# Reading a Nanobody Interface on a DUF2218 Protein

How do you hold a surface that is greasy in the middle and positively charged around it? The target is a DUF2218 domain-containing protein from Pseudomonadaceae. The site combines aliphatic and aromatic side chains with lysine, arginine and histidine. A binder needs nonpolar groups to cover the first kind and must also live beside the second.

The binder is a nanobody, which reaches the target through three loops, CDR1 to CDR3. All structures and outcomes below are computed, not measured, and the binding effects may prove mistaken.

Target sequence: MYQSRASVSTPNAERLIKRLSNHWRHKFPVQLSPEGADIELPIGTCSLHNTQGGLQVTLKASEDEQLQRMQTVVADHLQRMGNDEALAFDWQP

Starting nanobody: QVQLVESGGGSVQAGGSLRLSCAASGQTDSIIGMGWFRQAPGKEREGVAALWVMFRVTYYADSVKGRFTVSLDNAKNTVYLQMNSLKPEDTALYYCAAMVRWKGDPLKVSAEDYWGQGTQVTVSA

Predicted starting complex, target first:
């Protein structure tokens, strides 16, 4: 099992979580909670957590190539949900 | 609604090759995966090859690995199945499927999938 995390500095974590979850909920299982969302994707899982002043993203996959693919797809989608806000993803194990 | 039209079936000798095509139309934005299934006489429909569109990850039944390749042309909303080194056991009606909801096994038959009418593949000894 491969895992990566990114802590994204943003004042808009709640909005980002809500917009991404709404975008994907009719295609993939999404479990919402007051402070985050858990999303089952075809190649792994994506967990979003609203932190004070930021968004923590945790990705898990069974293969490293799938994890890298998820990093790209999830970051791209979150950036679109953020409109003009520049988001920086520093993926860590 | 999604509509699927398969083509490319036919008869071929063992060891030969065929390439199947499936064009999707309608609400194609809803498609998260596409795949190929087959049904031989007297058998249940089985998954052959599939891919998740957004993630471009492919899956194959063990019986076809190394011989079949599934691919997608996003611009044409068309999925292909390149079938090489064909065997008489590959004789079946081949169906294209479009997946609009997540399922754990992309090669599993699901009532929520959209289906084409099928194209016949016959492989002679």
């Amino acid at each position: 099992m491969y895992q990566s995390r990114a802590s994204v500095s943003t004042p808009n974590a709640e909005r980002l979580i809500k917009r991404l979850s709404n975008h994907w909920r009719h295609k993939f299982p999404v479990q919402l909670s007051p402070e985050g969302a858990d999303i089952e994707l075809p190649i792994g899982t994506c967990s979003l957590h609203n932190t004070q002043g930021g968004l923590q993203v945790t990705l898990k996959a069974s293969e490293d190539e799938q994890l890298q693919r998820m990093q790209t797809v999830v970051a791209d989608h979150l950036q679109r949900m953020g409109n003009d806000e520049a988001l920086a993803f520093d993926w860590q194990p | 609604q999604v509509q699927l039209v398969e083509s490319g079936g036919g008869s071929v000798q063992a060891g030969g090759s065929l390439r199947l095509s499936c064009a999707a139309s309608g609400q194609t934005d809803s498609i998260i995966g596409m795949g190929w299934f087959r049904q031989a006489p007297g058998k249940e429909r089985e998954g052959v090859a599939a891919l998740w569109v957004m993630f471009r990850v492919t899956y194959y039944a063990d019986s076809v690995k190394g011989r079949f390749t599934v691919s997608l042309d996003n611009a044409k909303n068309t999925v292909y199945l390149q079938m090489n080194s064909l065997k008489p056991e590959d004789t079946a009606l081949y169906y294209c499927a479009a997946m609009v909801r997540w399922k754990g096994d992309p090669l599993k038959v699901s009532a929520e999938d959209y289906w084409g009418q099928g194209t016949q593949v016959t492989v002679s000894a």

Numbering runs sequentially along each chain, so it differs from standard antibody schemes. In the starting model, CDR2 supplies Trp52, Met54, Phe55 and Val57, which cover a nonpolar patch including the target's Trp24, Phe28, Leu41, Pro42, Ile43 and Val73. Ile32 in CDR1 and Trp102 in CDR3 sit nearer the target's Lys27. Each mutant below is compared with the working design, the best version so far.

## Y59F

What happens when Tyr59, in CDR2, gives up only its hydroxyl?

Prediction: the mutant is inferior by the score, so Tyr59 stays. Tyr59 lies at the edge of the interface, lightly touching the target's Pro42, Ile43 and Gln66. The model gives no reliable placement for Phe59. Since the ring is kept, the missing polar hydroxyl is the likely reason.

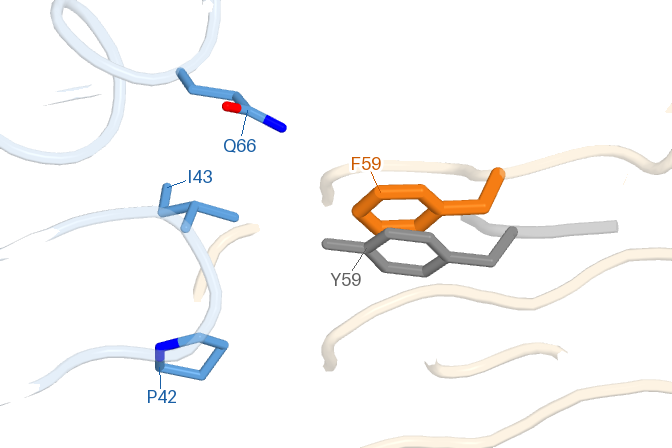
Close-up of Y59F with the target's Pro42, Ile43 and Gln66; the old side chain is gray, the new one orange and the target's residues blue. In every panel, a dashed line is a polar contact in that particular model; the discussion ignores those that don't recur across predictions.

## V100T

Does CDR3 position 100 care whether its small side chain is nonpolar or carries a hydroxyl?

Prediction: the replacement is tolerated, with essentially no change, and the working design keeps Val100. Val100 has only a slight contact with the target's His26, and Thr100 has no lasting one. With so little at stake, a similar-sized side chain probably changes little.

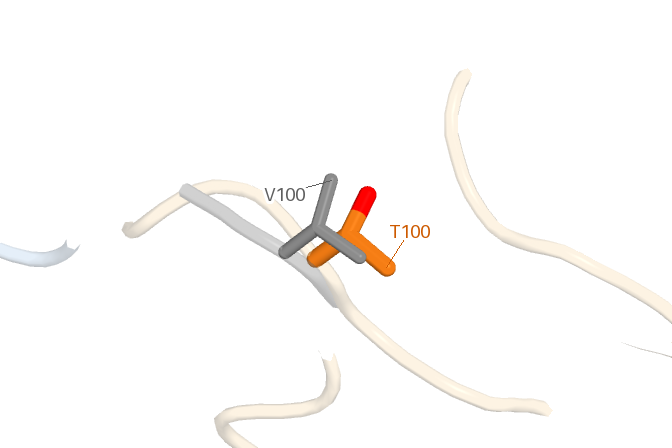
Close-up of V100T, where no target residue is close enough to be drawn.

## V57L

Would a longer aliphatic side chain serve better at CDR2 position 57?

Prediction: this replacement is expected to hurt, and Val57 is retained. Val57 rests against the target's Ile43. No dependable pose emerges for Leu57, so its contacts cannot be compared. Greasiness is preserved, which suggests that the extra length is the difficulty.

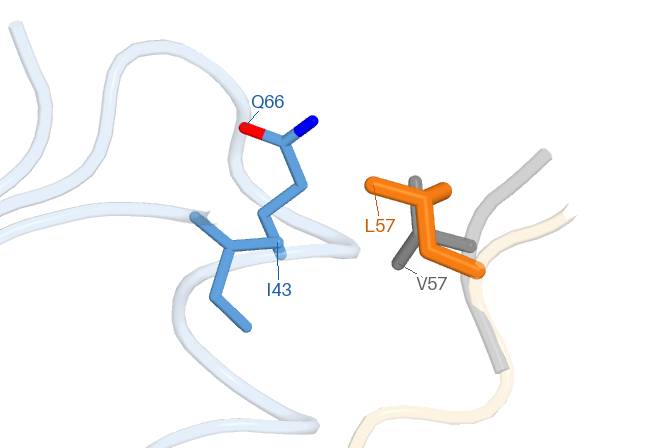
Close-up of V57L with the target's Ile43 and Gln66.

## I32Y

Can CDR1 position 32 take a large aromatic ring in place of isoleucine?

Prediction: the mutant is less likely to bind, by the model, and Ile32 remains. Ile32 lies against the target's Lys27. The placement of Tyr32 is too uncertain to interpret, but the new side chain is bulkier and more polar, and either change may spoil the fit.

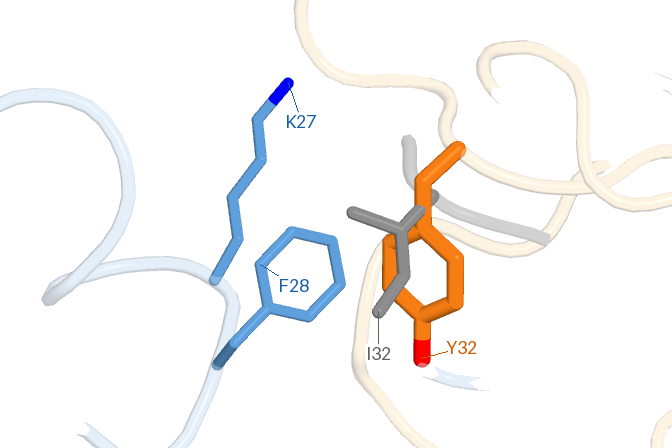
Close-up of I32Y with the target's Lys27 and Phe28.

## W102Y

What if Trp102, in CDR3, becomes the smaller aromatic tyrosine?

Prediction: the mutant is far superior by the score, and W102Y enters the working design. Both residues pair backbone to backbone with the target's Lys27, and both cover Phe28, Pro29, Glu40 and Pro42. The contact pattern therefore does not explain the large gain. A smaller ring may simply sit more comfortably there.

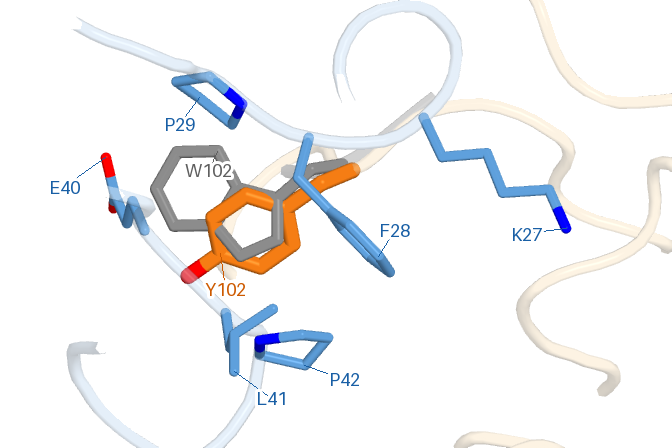
Close-up of W102Y with the target's Lys27, Phe28, Pro29, Glu40, Leu41 and Pro42.

## R56E

Arg56 is a positive residue in CDR2. What does reversing its charge do?

Prediction: the replacement is damaging, and Arg56 is kept. Before and after, the residue's backbone hydrogen-bonds to the target's Arg69. A negative side chain near an arginine might have looked attractive, so simple charge matching does not account for this result, and neither do the contacts.

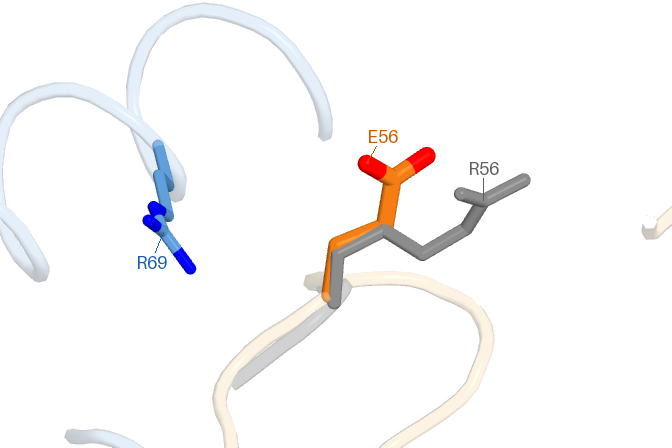
Close-up of R56E with the target's Arg69.

## I32V

Position 32 again: what if isoleucine is trimmed to valine, still nonpolar but smaller?

Prediction: this mutant is expected to hurt, so Ile32 stays. Ile32 covers the target's Lys27 and Phe28, whereas Val32 keeps no steady contact. Phe55 gains contact with Phe28, but the backbone hydrogen bonds from Asp29 and Tyr102 to Lys27, and from Arg56 to Arg69, disappear. The shorter side chain probably fills the space less well.

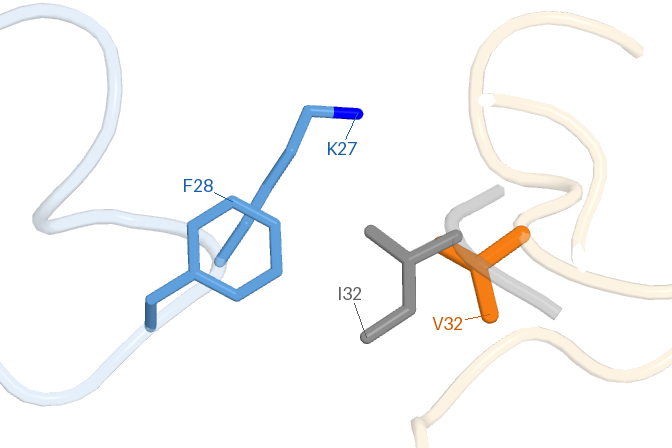
Close-up of I32V with the target's Lys27 and Phe28.

## R101F

Should CDR3 position 101 carry a long positive side chain or an aromatic one?

Prediction: the replacement is advantageous, and the working design now holds W102Y + R101F. The side chain of Arg101 hydrogen-bonds to the backbone of the target's His26. Phe101 gives that up and instead lies against His26, Lys27, Phe28 and Pro29. Broad nonpolar, aromatic contact likely suits this stretch better than the single polar link.

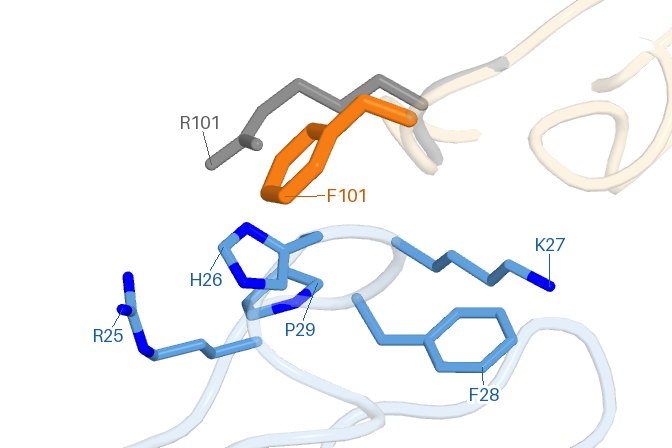
Close-up of R101F with the target's Arg25, His26, Lys27, Phe28 and Pro29.

## Y59N

Back at position 59, can a small polar side chain stand in for tyrosine?

Prediction: the mutant is far less likely to bind, by the model, and Tyr59 remains. Tyr59 makes light contact with the target's Ile43 and Gln66; Asn59 holds neither steadily. Asparagine is polar but has no ring, so polarity alone is apparently not enough here.

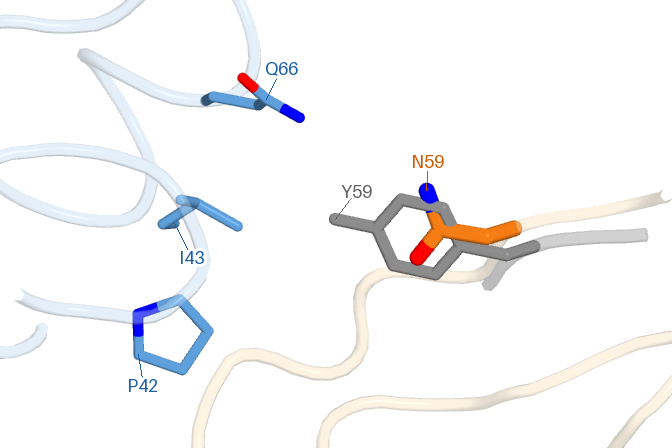
Close-up of Y59N with the target's Pro42, Ile43 and Gln66.

## Y102G

How much depends on having any side chain at all at position 102?

Prediction: the replacement is severely damaging, and Tyr102 is kept. Tyr102 covers the target's Phe28, Pro29, Glu40 and Pro42 and pairs through its backbone with Lys27. Gly102 keeps none of this, and neighbouring Phe101 loses His26, Lys27 and Phe28 as well. Removing the ring probably leaves this part of CDR3 poorly anchored.

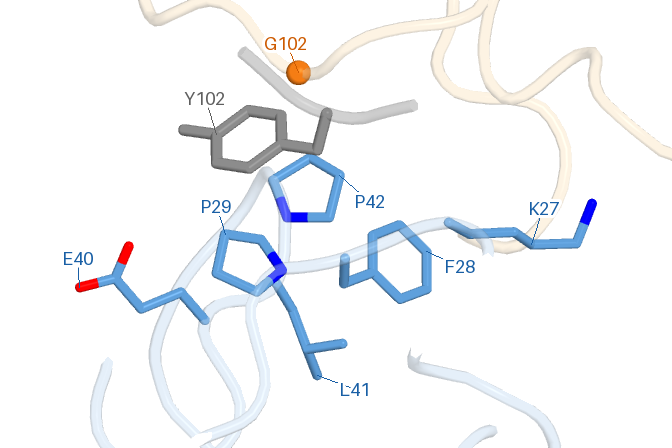
Close-up of Y102G with the target's Lys27, Phe28, Pro29, Glu40, Leu41 and Pro42.

## S30G

Ser30, in CDR1, already has a tiny side chain. Does losing it matter?

Prediction: this mutant is far inferior by the score, and Ser30 stays. Yet both serine and glycine only graze the target's Lys27, so the contacts do not explain so large a penalty. Glycine's greater flexibility may loosen the loop, though the model does not show this directly.

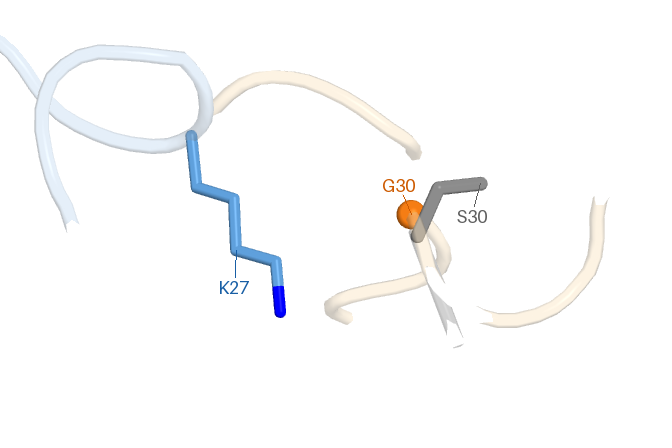
Close-up of S30G with the target's Lys27.

## F101Y

Does the aromatic ring at position 101 mind gaining a hydroxyl?

Prediction: the replacement is tolerated, about level with the working design, which keeps Phe101. Either residue lies against the target's His26, Lys27, Phe28 and Pro29. The shared aromatic ring probably matters more than the added hydroxyl.

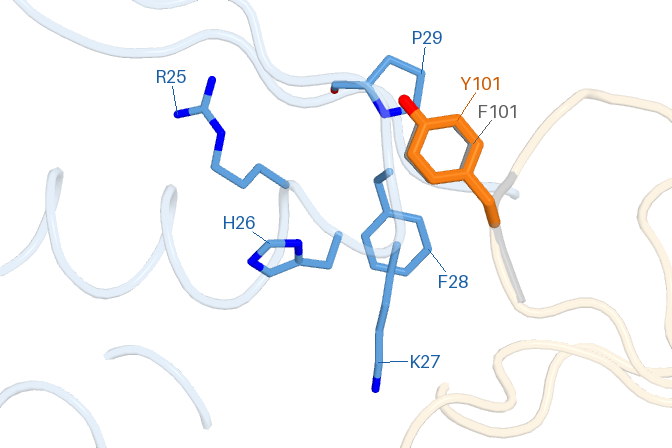
Close-up of F101Y with the target's Arg25, His26, Lys27, Phe28 and Pro29.

## F101D

The target is positively charged near position 101. Could a negative side chain exploit that?

Prediction: the mutant is expected to hurt badly, and Phe101 remains. Asp101 has no stable contact with the target, losing all four residues that Phe101 covers. Tyr102 also loses its backbone pairing with Lys27 and its contact with Phe28, while Val57 loses Arg69. A small charged group likely cannot replace the ring's nonpolar surface.

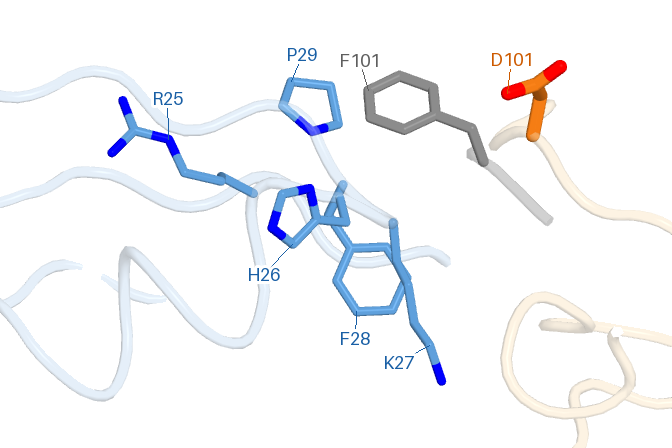
Close-up of F101D with the target's Arg25, His26, Lys27, Phe28 and Pro29.

## F55R

What if Phe55, in CDR2, becomes a long, positively charged arginine?

Prediction: the replacement is severely damaging, so Phe55 stays. Phe55 nestles among the target's Leu41, Pro42, Ile43 and Val73, while its backbone hydrogen-bonds to Arg69. Arg55 has no trustworthy placement. A positive charge is probably a poor match for this nonpolar pocket beside another arginine.

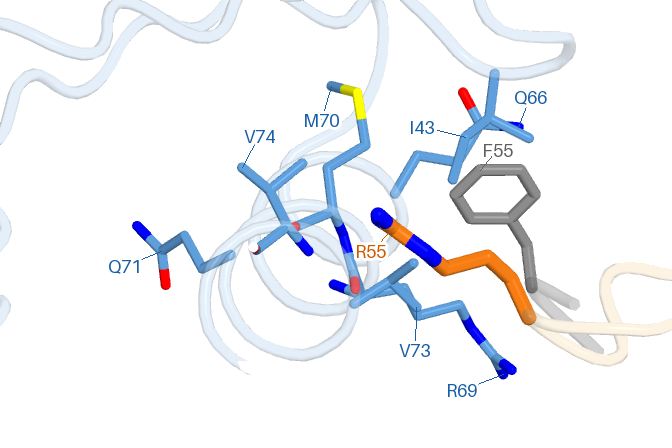
Close-up of F55R, laid onto the earlier design's pose, with the target's Ile43, Gln66, Arg69, Met70, Gln71, Val73 and Val74.

## E112Y

Glu112 lies late in CDR3. Does exchanging its negative charge for an aromatic ring change anything?

Prediction: the mutant is superior by the score, and the working design becomes W102Y + R101F + E112Y. Neither Glu112 nor Tyr112 steadily touches the target. Elsewhere, Tyr59 gains a hydrogen bond to the target's Gln66. The benefit may thus be indirect, but the contacts do not show how position 112 would produce it.

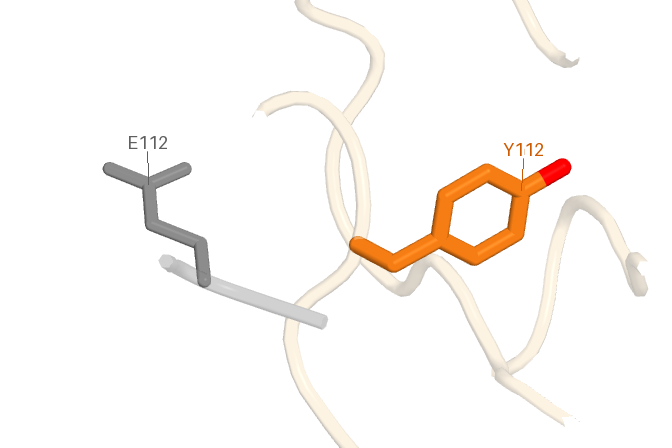
Close-up of E112Y, with the old binder laid onto the new pose and no target residue close enough to be drawn.

## F55V

Phe55 once more: is a smaller nonpolar side chain sufficient?

Prediction: this mutant is far less likely to bind, by the model, and Phe55 is retained. Phe55 covers the target's Leu41, Pro42, Ile43, Met70 and Val73. Val55 yields no dependable pose. Valine is nonpolar but much smaller, so it probably cannot fill the same space.

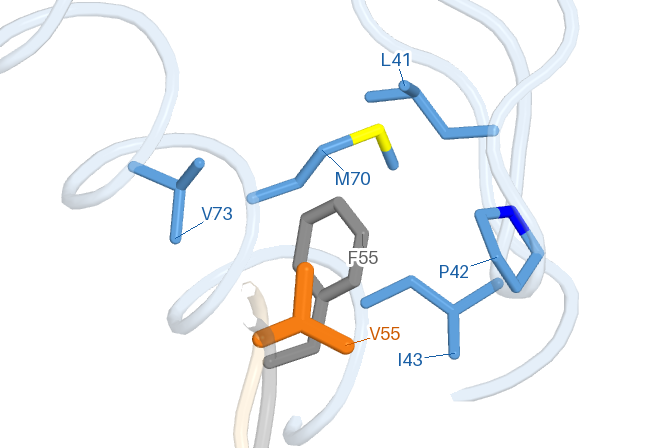
Close-up of F55V with the target's Leu41, Pro42, Ile43, Met70 and Val73.

## The best design

The overall best is the starting nanobody with W102Y + R101F + E112Y, predicted to be far superior to the start.

Final nanobody: QVQLVESGGGSVQAGGSLRLSCAASGQTDSIIGMGWFRQAPGKEREGVAALWVMFRVTYYADSVKGRFTVSLDNAKNTVYLQMNSLKPEDTALYYCAAMVFYKGDPLKVSAYDYWGQGTQVTVSA

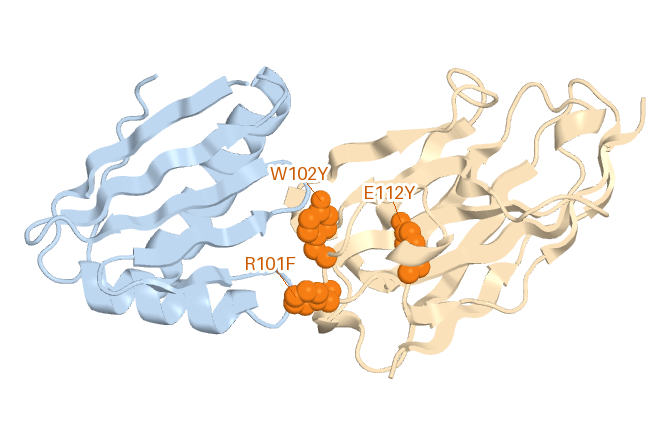
The whole final complex, with the target pale blue, the binder pale orange and the side chains that differ from the start shown as orange spheres.

## What this target wants from a binder

The predictions favor a large aromatic at position 55, set among the target's Leu41, Pro42, Ile43, Met70 and Val73; both a charged and a smaller nonpolar replacement fare far worse. They also favor an aromatic at 101, against His26 to Pro29, where phenylalanine and tyrosine score alike and aspartate fails badly. At 102, tyrosine is preferred to tryptophan, and glycine is heavily penalized.

Around this core, fit counts. Isoleucine is favored at 32 over valine or tyrosine, and valine at 57 over leucine. Position 59 appears to want both the ring and the hydroxyl of tyrosine. Trp52 and Met54 also cover the nonpolar patch, but no replacement tests them.

Some preferences lack a clear contact-based reason: Ser30 over glycine, Arg56 over glutamate, and Tyr112 over glutamate. Position 100 accepts valine or threonine. Overall, the predictions advise against putting charge where Phe55 or Phe101 sits, shrinking the side chains that cover the nonpolar surface, or assuming that a negative group will pay off merely because the target is positive nearby.